# Single substitutions in an antibody Fv modelled against an anti-sigma factor antagonist

The starting design is an antibody Fv of 229 residues, modelled on an anti-sigma factor antagonist from Pseudonocardiaceae, whose sequence here may represent one domain. All structures and binding effects below are computed predictions, not measurements.

Target sequence: MNFEAYLGFNGRTGTVYLTGELDATTAPVFRSLVEQAAERPLDRLVLDMTGLRALSSAGVRWLAFAQQKLPPTASIIVVGASAEVVATIRLAGFDQAITIADRGGAQS

Starting design: VH: EVQLQESGPGLVKPSETLSLTCTVSGFSVRSGVVSWVRQPPGKGLEWLGVMFSEYFQNYNSVFKSRLTISKDNSKNQVSLKLSSVTAADTAVYYCARFKLNGRYLDYWGQGTLVTVSS VL: DIVLTQSPDSLAVSLGERATINCRASESLLLGIYTYLHWFQQKPGQPPKLLIYRASTRASGIPDRFSGSGSRTDFTLTISSLQAEDVAVYYCHQGKKLPGTFGGGTKVEIK

Computed backbone of the complex, before any changes:
């Protein structure tokens, strides 16, 4: 399963679009983009998980990396994540450290 | 097999909005990504923008305020709107699949010429 | 934005001879372990066609006479033995950063 990540900026907000599966083996692209985001002043980093099919338990470590690398004043916001991905983030205890929005499009 | 087809008016008046639709088959625009590129007559390729999701779009900064890309998942279409057009916006407009793995444009539509003229 | 500068603007090459096209990027196109420089061929009246992706990998169906090389900022597209059907404009394109950008193009003609 191939992972890709894409970084864009709008003012002091960075957005990373994530696709595929984030795990221990796909890290170099994500790490590089987080490092690039950390080089400039940001208020927020949005992790767009709309295309992310899976987040492994090892992959959750990369959310911690993003939190560690960014300034303490920057917030991390997860958008578009599937229910399964949201559950993985919450079980790892990151739901208090980052803001999670429901995946778009699904509302019963 | 992947196919993309641009459609829309071939003639647009200055100051109006150019509106094009890319109809896609062979992959879903819900999870797949389409980029728009244009080529003025006799000139090179100019990247316009891409829509990854409702949360993330990216546009060439030259057009950022005038350019909107949107998806219609039920029709499997990606639309382009360019507002306040001038003669400089006369070009062939292409839609192309942005291959997420590898970051390249692997399949292109045939293109549609849009002329901006009074 | 990453600027791509192609050279030459046009090139005339005899049939069967080597054609060499250069593309220089304003910054390194390395991201992680891949280099995101791509090459396209565009024949008159046709859309662009992908030739080479990630600097050196030929796209499906592309003849062996096309090859890509280079690293970081300096890249080359080589046509080892030019054929009549290779008359076209060639573009480099980078996928490292958004917005994606194209080089200005190199027109290849038969001498």
């Amino acid at each position: 399963m191939n992972f890709e990540a894409y970084l864009g900026f709008n003012g002091r907000t960075g957005t990373v679009y994530l696709t595929g599966e984030l795990d221990a083996t796909t890290a170099p692209v994500f790490r590089s983009l987080v490092e690039q985001a950390a080089e400039r002043p940001l208020d927020r980093l949005v992790l767009d998980m709309t295309g992310l099919r899976a987040l492994s338990s090892a992959g959750v470590r990369w959310l911690a990396f993003a939190q560690q690398k960014l300034p303490p004043t920057a917030s991390i916001i997860v958008v578009g994540a599937s229910a399964e991905v949201v559950a993985t983030i919450r079980l790892a205890g990151f739901d208090q450290a980052i803001t999670i929005a429901d995946r778009g499009g699904a509302q019963s | 097999e992947v196919q993309l087809q641009e459609s829309g008016p071939g003639l647009v008046k200055p100051s109006e909005t150019l509106s094009l639709t890319c109809t896609v088959s062979g992959f879903s625009v819900r999870s797949g990504v389409v980029s728009w590129v244009r080529q003025p007559p006799g000139k090179g390729l100019e990247w316009l923008g891409v829509m990854f999701s409702e949360y993330f779009q990216n546009y060439n900064s030259v057009f950022k305020s005038r350019l909107t890309i949107s998806k219609d998942n039920s029709k499997n279409q990606v639309s382009l709107k360019l507002s306040s057009v001038t003669a400089a916006d006369t070009a062939v407009y292409y839609c192309a699949r942005f291959k997420l793995n590898g970051r390249y444009l692997d399949y292109w539509g045939q293109g549609t010429l849009v002329t901006v003229s009074s | 934005d990453i600027v791509l500068t192609q050279s030459p603007d046009s090139l005339a090459v005899s049939l069967g001879e080597r054609a060499t096209i250069n593309c220089r990027a304003s910054e390194s196109l390395l991201l992680g372990i891949y280099t995101y420089l791509h090459w396209f061929q565009q024949k008159p009246g046709q859309p662009p066609k992908l030739l080479i992706y990630r600097a050196s990998t030929r796209a499906s169906g592309i003849p062996d006479r096309f090859s890509g090389s280079g690293s970081r900022t300096d890249f080359t597209l080589t046509i080892s033995s030019l054929q009549a059907e290779d008359v076209a404009v060639y573009y480099c394109h980078q996928g490292k950063k958004l917005p994606g950008t194209f080089g200005g193009g190199t027109k290849v003609e038969i001498k």

Binder residues carry the prefix H: (heavy chain) or L: (light chain), and unprefixed residues belong to the target. Numbering is sequential along each chain and follows no antibody scheme.

The Fv sits mainly on the target's strands. In CDR-H2, H:F52 lies against Y6 and Y17, while H:S53 touches Y17 and T50 and hydrogen-bonds to D48. H:Y55 covers D48, V79 and G80, and H:F56 spans Y6, G8, T15 and Y17. In CDR-H3, H:F98, H:L100 and H:R103 gather around Y6. The H:L100 backbone also hydrogen-bonds to Y6, and H:R103 to the backbone of A5.

Each mutant is made from, and compared with, the best design so far, called the incumbent.

## 1. H:F52->E

Carrying H:F52->E, the binder is predicted to be far weaker than the incumbent. The original phenylalanine rests against the rings of Y6 and Y17, whereas the glutamate mutant cannot be placed reliably on the target. Replacing an aromatic surface with a carboxylate, which is costly to take out of water, probably disrupts this patch. H:F52 stays.

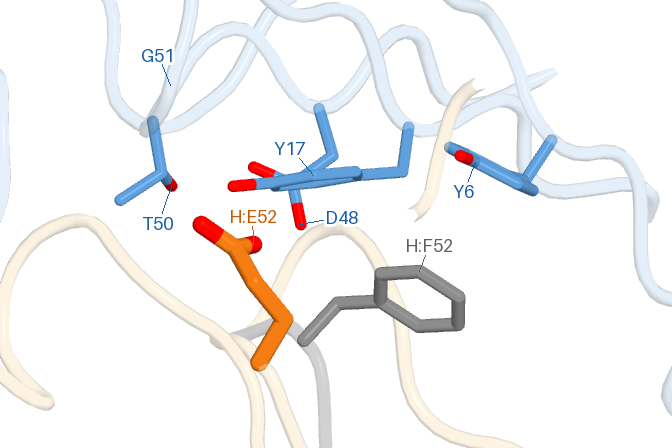
H:F52->E laid onto the incumbent's pose near Y6, Y17 and D48, with the old side chain gray, the new one orange and target residues blue. Dashes in these pictures mark polar contacts in a single prediction; the text goes by what most predictions agree on, which may be fewer bonds.

## 2. H:N101->S

For H:N101->S, predicted binding moves in neither direction. The CDR-H3 asparagine only grazes N2, E4 and Y6, and serine keeps a faint contact with E4. In this pose, exchanging one lightly engaged polar side chain for another appears to cost little. The substitution is not adopted.

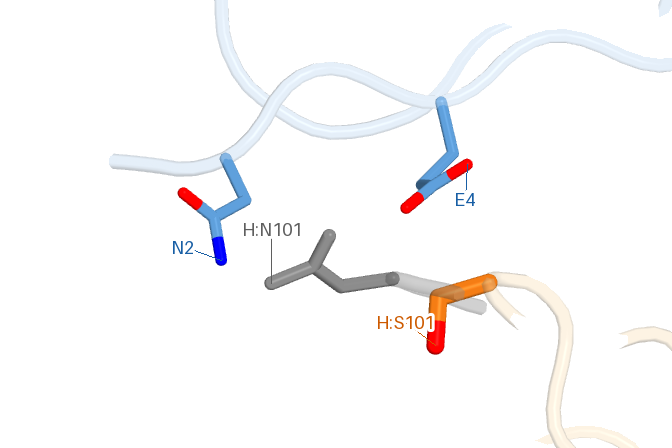
H:N101->S shown with target residues N2 and E4.

## 3. H:S53->K

Computed against the incumbent, H:S53->K is strongly negative for binding. Serine fits against Y17 and T50 while hydrogen-bonding to D48; with lysine, no dependable pose emerges. Although lysine could in principle pair with D48, it is probably too long for a space that suits a short hydroxyl side chain. H:S53 is retained.

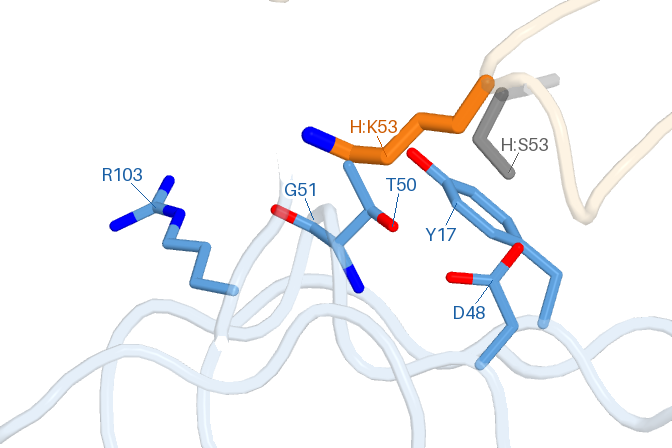
H:S53->K laid onto the incumbent's pose beside Y17, D48 and T50.

## 4. H:F98->S

Relative to the incumbent, H:F98->S makes the Fv a much poorer predicted binder. The phenylalanine contacts Y6, and the serine mutant has no well-defined placement. Lost packing may contribute, but a large ring at the base of CDR-H3 may also support the loop's shape, and the contacts cannot separate these explanations. H:F98 stays.

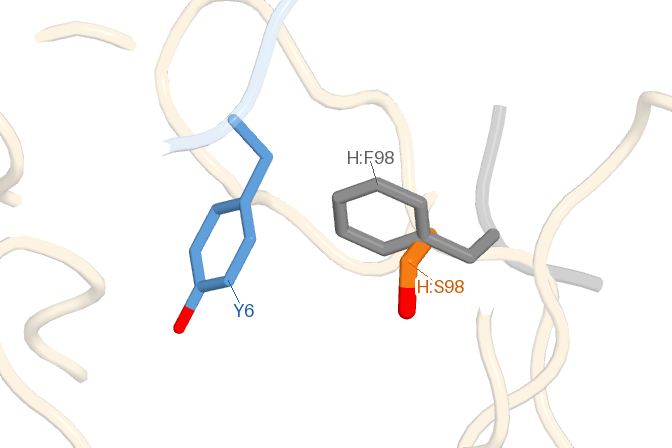
H:F98->S shown with target residue Y6.

## 5. H:F52->R

Should H:F52->R be adopted, the target is expected to be held far more weakly. As with glutamate, the phenylalanine's contact with Y6 and Y17 gives way to an uncertain pose. Since both charges fare badly, the likely preference is for an uncharged, ring-like surface against these tyrosines. The starting design remains the incumbent.

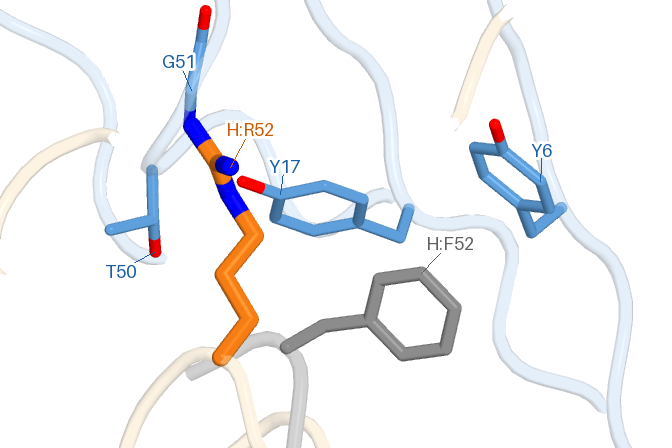
H:F52->R laid onto the incumbent's pose near Y6, Y17 and T50.

## 6. H:F56->T

With H:F56->T, the model predicts a stronger binder than the incumbent. Phenylalanine spreads over Y6, G8, T15 and Y17. Threonine keeps only T15 of these but adds a hydrogen bond to D48, which H:S53 also engages. A small hydroxyl side chain serving this carboxylate appears to be worth more here than broad aromatic coverage. This mutant becomes the incumbent.

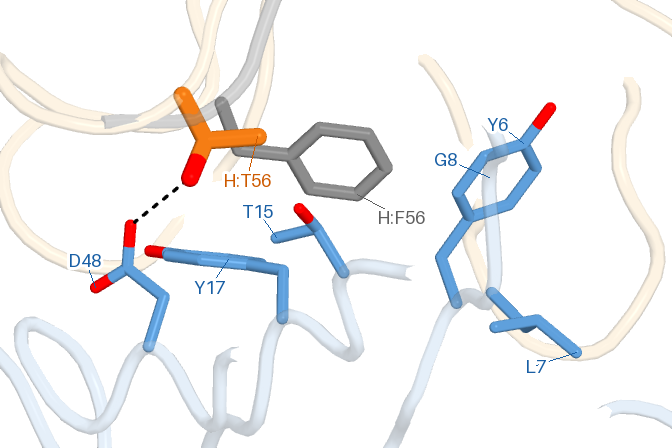
H:F56->T shown with Y6, G8, T15, Y17 and D48.

## 7. H:S31->T

For H:S31->T, the direction of predicted binding is downward. The CDR-H1 serine brushes Y17, T19 and G51, while threonine makes no persistent contact. Elsewhere, L:Y36 gains a hydrogen bond to E4 and L:L98 loses its contact with Y6. The added methyl may shift how the Fv sits, although such light local contacts do not clearly explain the decline. Serine is kept.

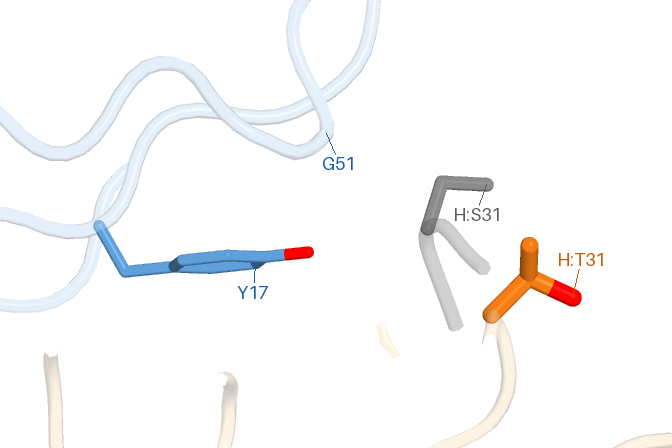
H:S31->T shown with Y17 and G51.

## 8. L:L31->S

The computed outcome of L:L31->S is positive for binding. In CDR-L1, leucine rests against Q36 on a target helix, and serine replaces that contact with a hydrogen bond. A hydroxyl plausibly suits the glutamine amide better than a hydrocarbon does.

The heavy chain also adjusts: the H:S31 backbone gains a hydrogen bond to T19, H:L100 gains contact with A5, and H:F98 leaves Y6. The benefit may therefore extend beyond the local bond. The new incumbent carries H:F56->T/L:L31->S.

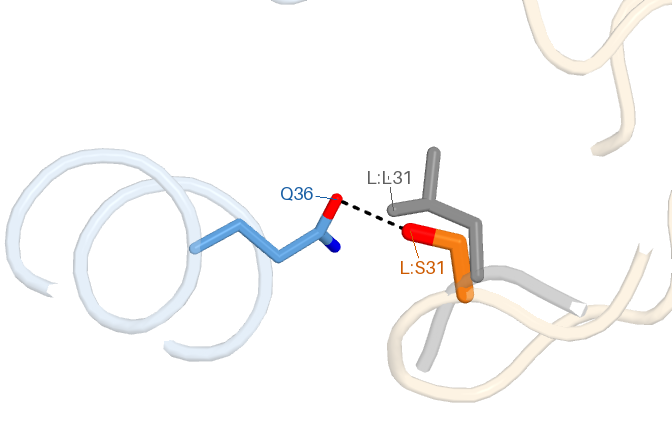
L:L31->S shown with target residue Q36.

## 9. H:N101->L

Compared with the incumbent, H:N101->L yields a far poorer binder in the model. H:N101 is now much more engaged than in mutant 2: it hydrogen-bonds to the backbones of F3 and A5, bonds to E4 through its own backbone, and lies against E4 and V29. Leucine preserves the E4 and V29 interactions but loses the bonds to F3 and A5. Because the two side chains are similar in size, the missing amide is the likely cause. Asparagine stays.

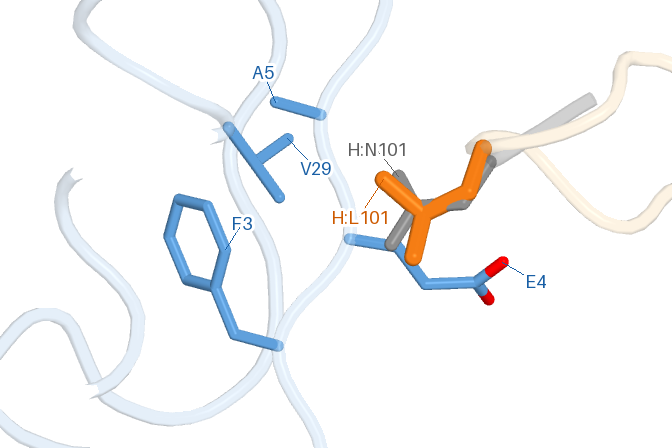
H:N101->L shown with F3, E4, A5 and V29.

## 10. L:I33->K

If L:I33->K is adopted, the predicted hold on the target weakens. Isoleucine in CDR-L1 sits against V29 and S32 on the helix, whereas lysine forms no lasting contact. A branched hydrocarbon probably complements the valine better than a flexible, charged side chain that favors solvent. L:I33 is retained.

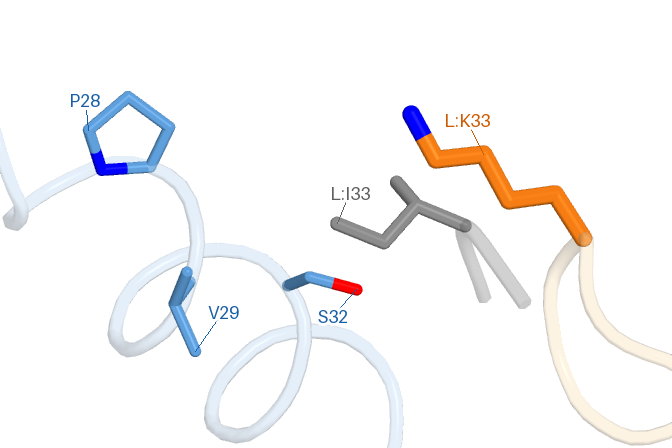
L:I33->K shown with P28, V29 and S32.

## 11. H:E54->Y

Carrying H:E54->Y, the Fv is predicted to bind about as well as the incumbent. The glutamate has no stable target contact despite its place in CDR-H2, and tyrosine only skims Q107 near the target's C-terminus. The position seems to contribute little with either side chain. The incumbent is unchanged.

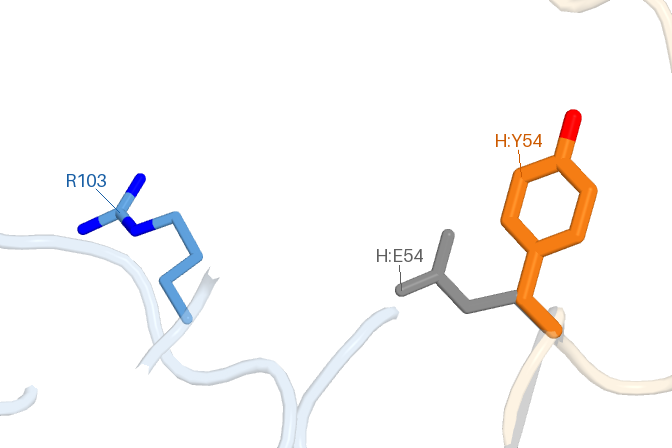
H:E54->Y shown with the target's R103.

## 12. H:N101->Y

For H:N101->Y, predicted binding falls steeply. The asparagine's hydrogen bonds to F3, E4 and A5 and its contact with V29 give way to a marginal touch on E4. The backbone bond from H:S31 to T19 also disappears. The bulky ring probably cannot fit where the amide meets the target backbone, and may unsettle the wider pose. The mutant is set aside.

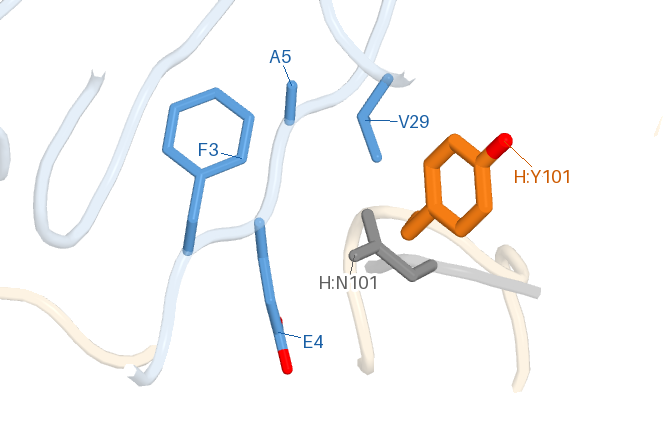
H:N101->Y shown with F3, E4, A5 and V29.

## 13. H:N101->T

Computed against the incumbent, H:N101->T is negative for binding, though less so than leucine or tyrosine. Threonine only grazes E4 and A5, without the asparagine's hydrogen bonds. H:F98 regains contact with Y6, while H:Y55 loses contact with D48. A small polar residue seems easier to accommodate, but a hydroxyl evidently does not reproduce the amide's bonding. The neutral result for serine comes from a design in which those bonds had not formed. H:N101 stays.

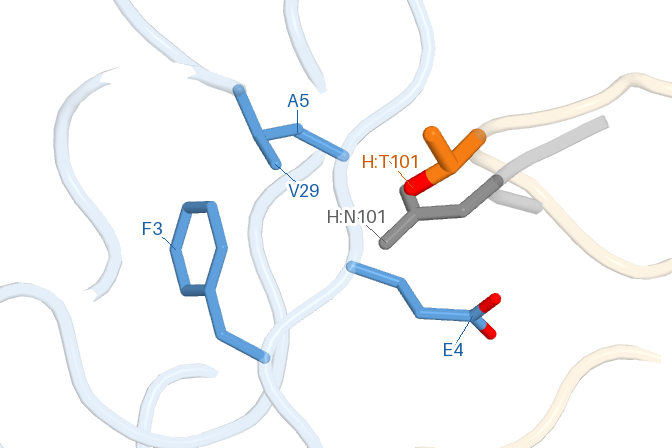
H:N101->T shown with F3, E4, A5 and V29.

## 14. L:Y34->V

Relative to the incumbent, L:Y34->V makes the Fv a poorer predicted binder. This CDR-L1 tyrosine has only a glancing contact with V29, and valine has no consistent one. However, the hydrogen bonds from H:N101 to the A5 backbone and from L:S31 to Q36 are both lost. The ring may therefore act indirectly, positioning the loops that make those bonds. Tyrosine is kept.

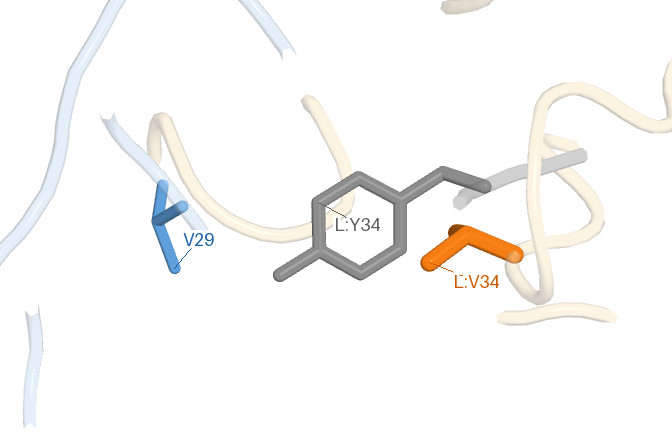
L:Y34->V shown with target residue V29.

## 15. H:S53->N

Should H:S53->N be adopted, the target is predicted to be held much more weakly. Serine hydrogen-bonds to D48 and rests against T50, while the asparagine mutant yields no trustworthy pose. Asparagine and lysine can both donate hydrogen bonds, so their shared outcome suggests a tight limit on size or geometry here. H:S53 stays.

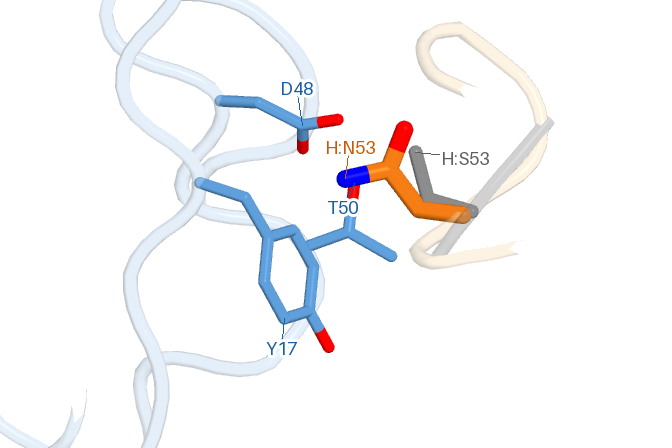
H:S53->N laid onto the incumbent's pose beside Y17, D48 and T50.

## 16. H:S31->T

Carrying H:S31->T on the present incumbent, the Fv is predicted to bind about equally well. Serine now makes a backbone hydrogen bond to T19 and contacts G51, whereas threonine only brushes Y17, T19 and G51. The contacts do not explain why this loosening has no clear cost when the same substitution is unfavorable in mutant 7. Threonine offers no gain in either background and is not adopted.

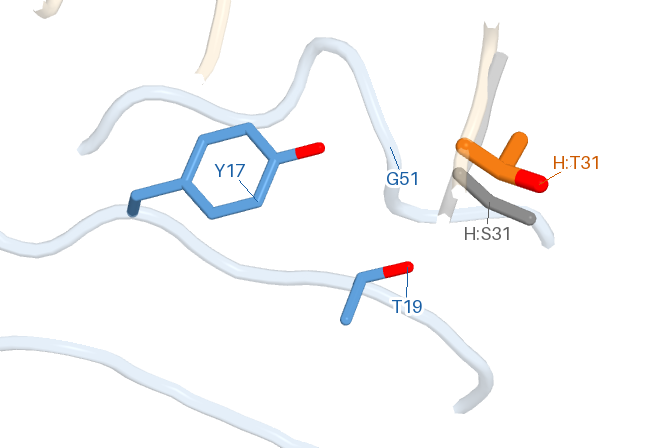
H:S31->T shown with Y17, T19 and G51.

## 17. H:R103->D

For H:R103->D, predicted binding declines. The CDR-H3 arginine lies against Y6, which the shorter aspartate scarcely reaches. The backbone hydrogen bonds from H:S31 to T19 and from H:N101 to E4 are also lost. Arginine's length and positive charge probably suit a tyrosine ring near the acidic E4, although this substitution cannot separate the two properties. H:R103 is retained.

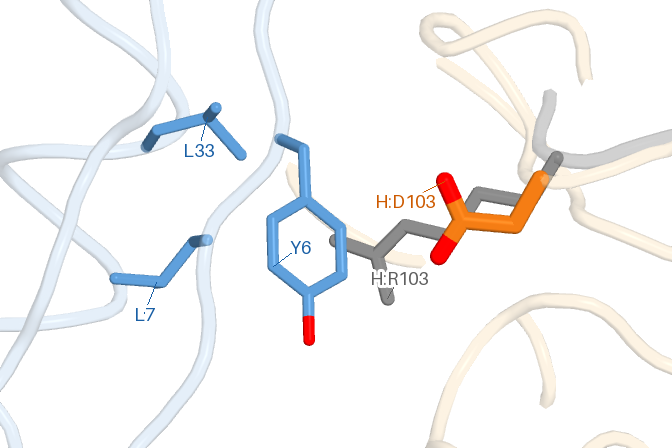
H:R103->D shown with Y6, L7 and L33.

## The final design and what the target favors

The best design overall is mutant 8, carrying H:F56->T/L:L31->S. It is predicted to bind far better than the starting design, and its interface is modelled with moderate confidence.

Final design: VH: EVQLQESGPGLVKPSETLSLTCTVSGFSVRSGVVSWVRQPPGKGLEWLGVMFSEYTQNYNSVFKSRLTISKDNSKNQVSLKLSSVTAADTAVYYCARFKLNGRYLDYWGQGTLVTVSS VL: DIVLTQSPDSLAVSLGERATINCRASESLLSGIYTYLHWFQQKPGQPPKLLIYRASTRASGIPDRFSGSGSRTDFTLTISSLQAEDVAVYYCHQGKKLPGTFGGGTKVEIK

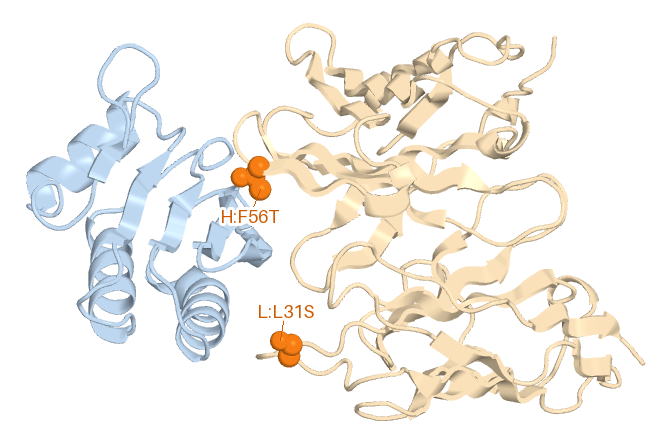
The final complex, with the target pale blue, the binder pale orange and the side chains that differ from the start as orange spheres.

On the strand face, the predictions favor nonpolar cover for Y6 and Y17, with an aromatic ring at H:F52. Around D48 they favor small hydroxyl side chains, as at H:S53 and H:T56. H:Y55 extends this patch to V79 and G80, and the H:S31 backbone bonds to T19.

Along F3 to Y6, they favor the amide of H:N101 against the target backbone and the long, cationic H:R103 against Y6. H:L100 and L:L98 also contact Y6, and H:K99 forms a salt bridge with E4, although these positions, like H:Y55, are untested. On the helix, the preferred partners are a small polar group for Q36 (L:S31) and a branched hydrophobe for V29 and S32 (L:I33).

The predictions disfavor charge at H:F52, lysine at L:I33, aspartate at H:R103, larger side chains at H:S53 and loss of the amide at H:N101 once it is engaged. They also favor keeping the rings of H:F98 and L:Y34, which make little direct contact in the final pose but may support the loops that do.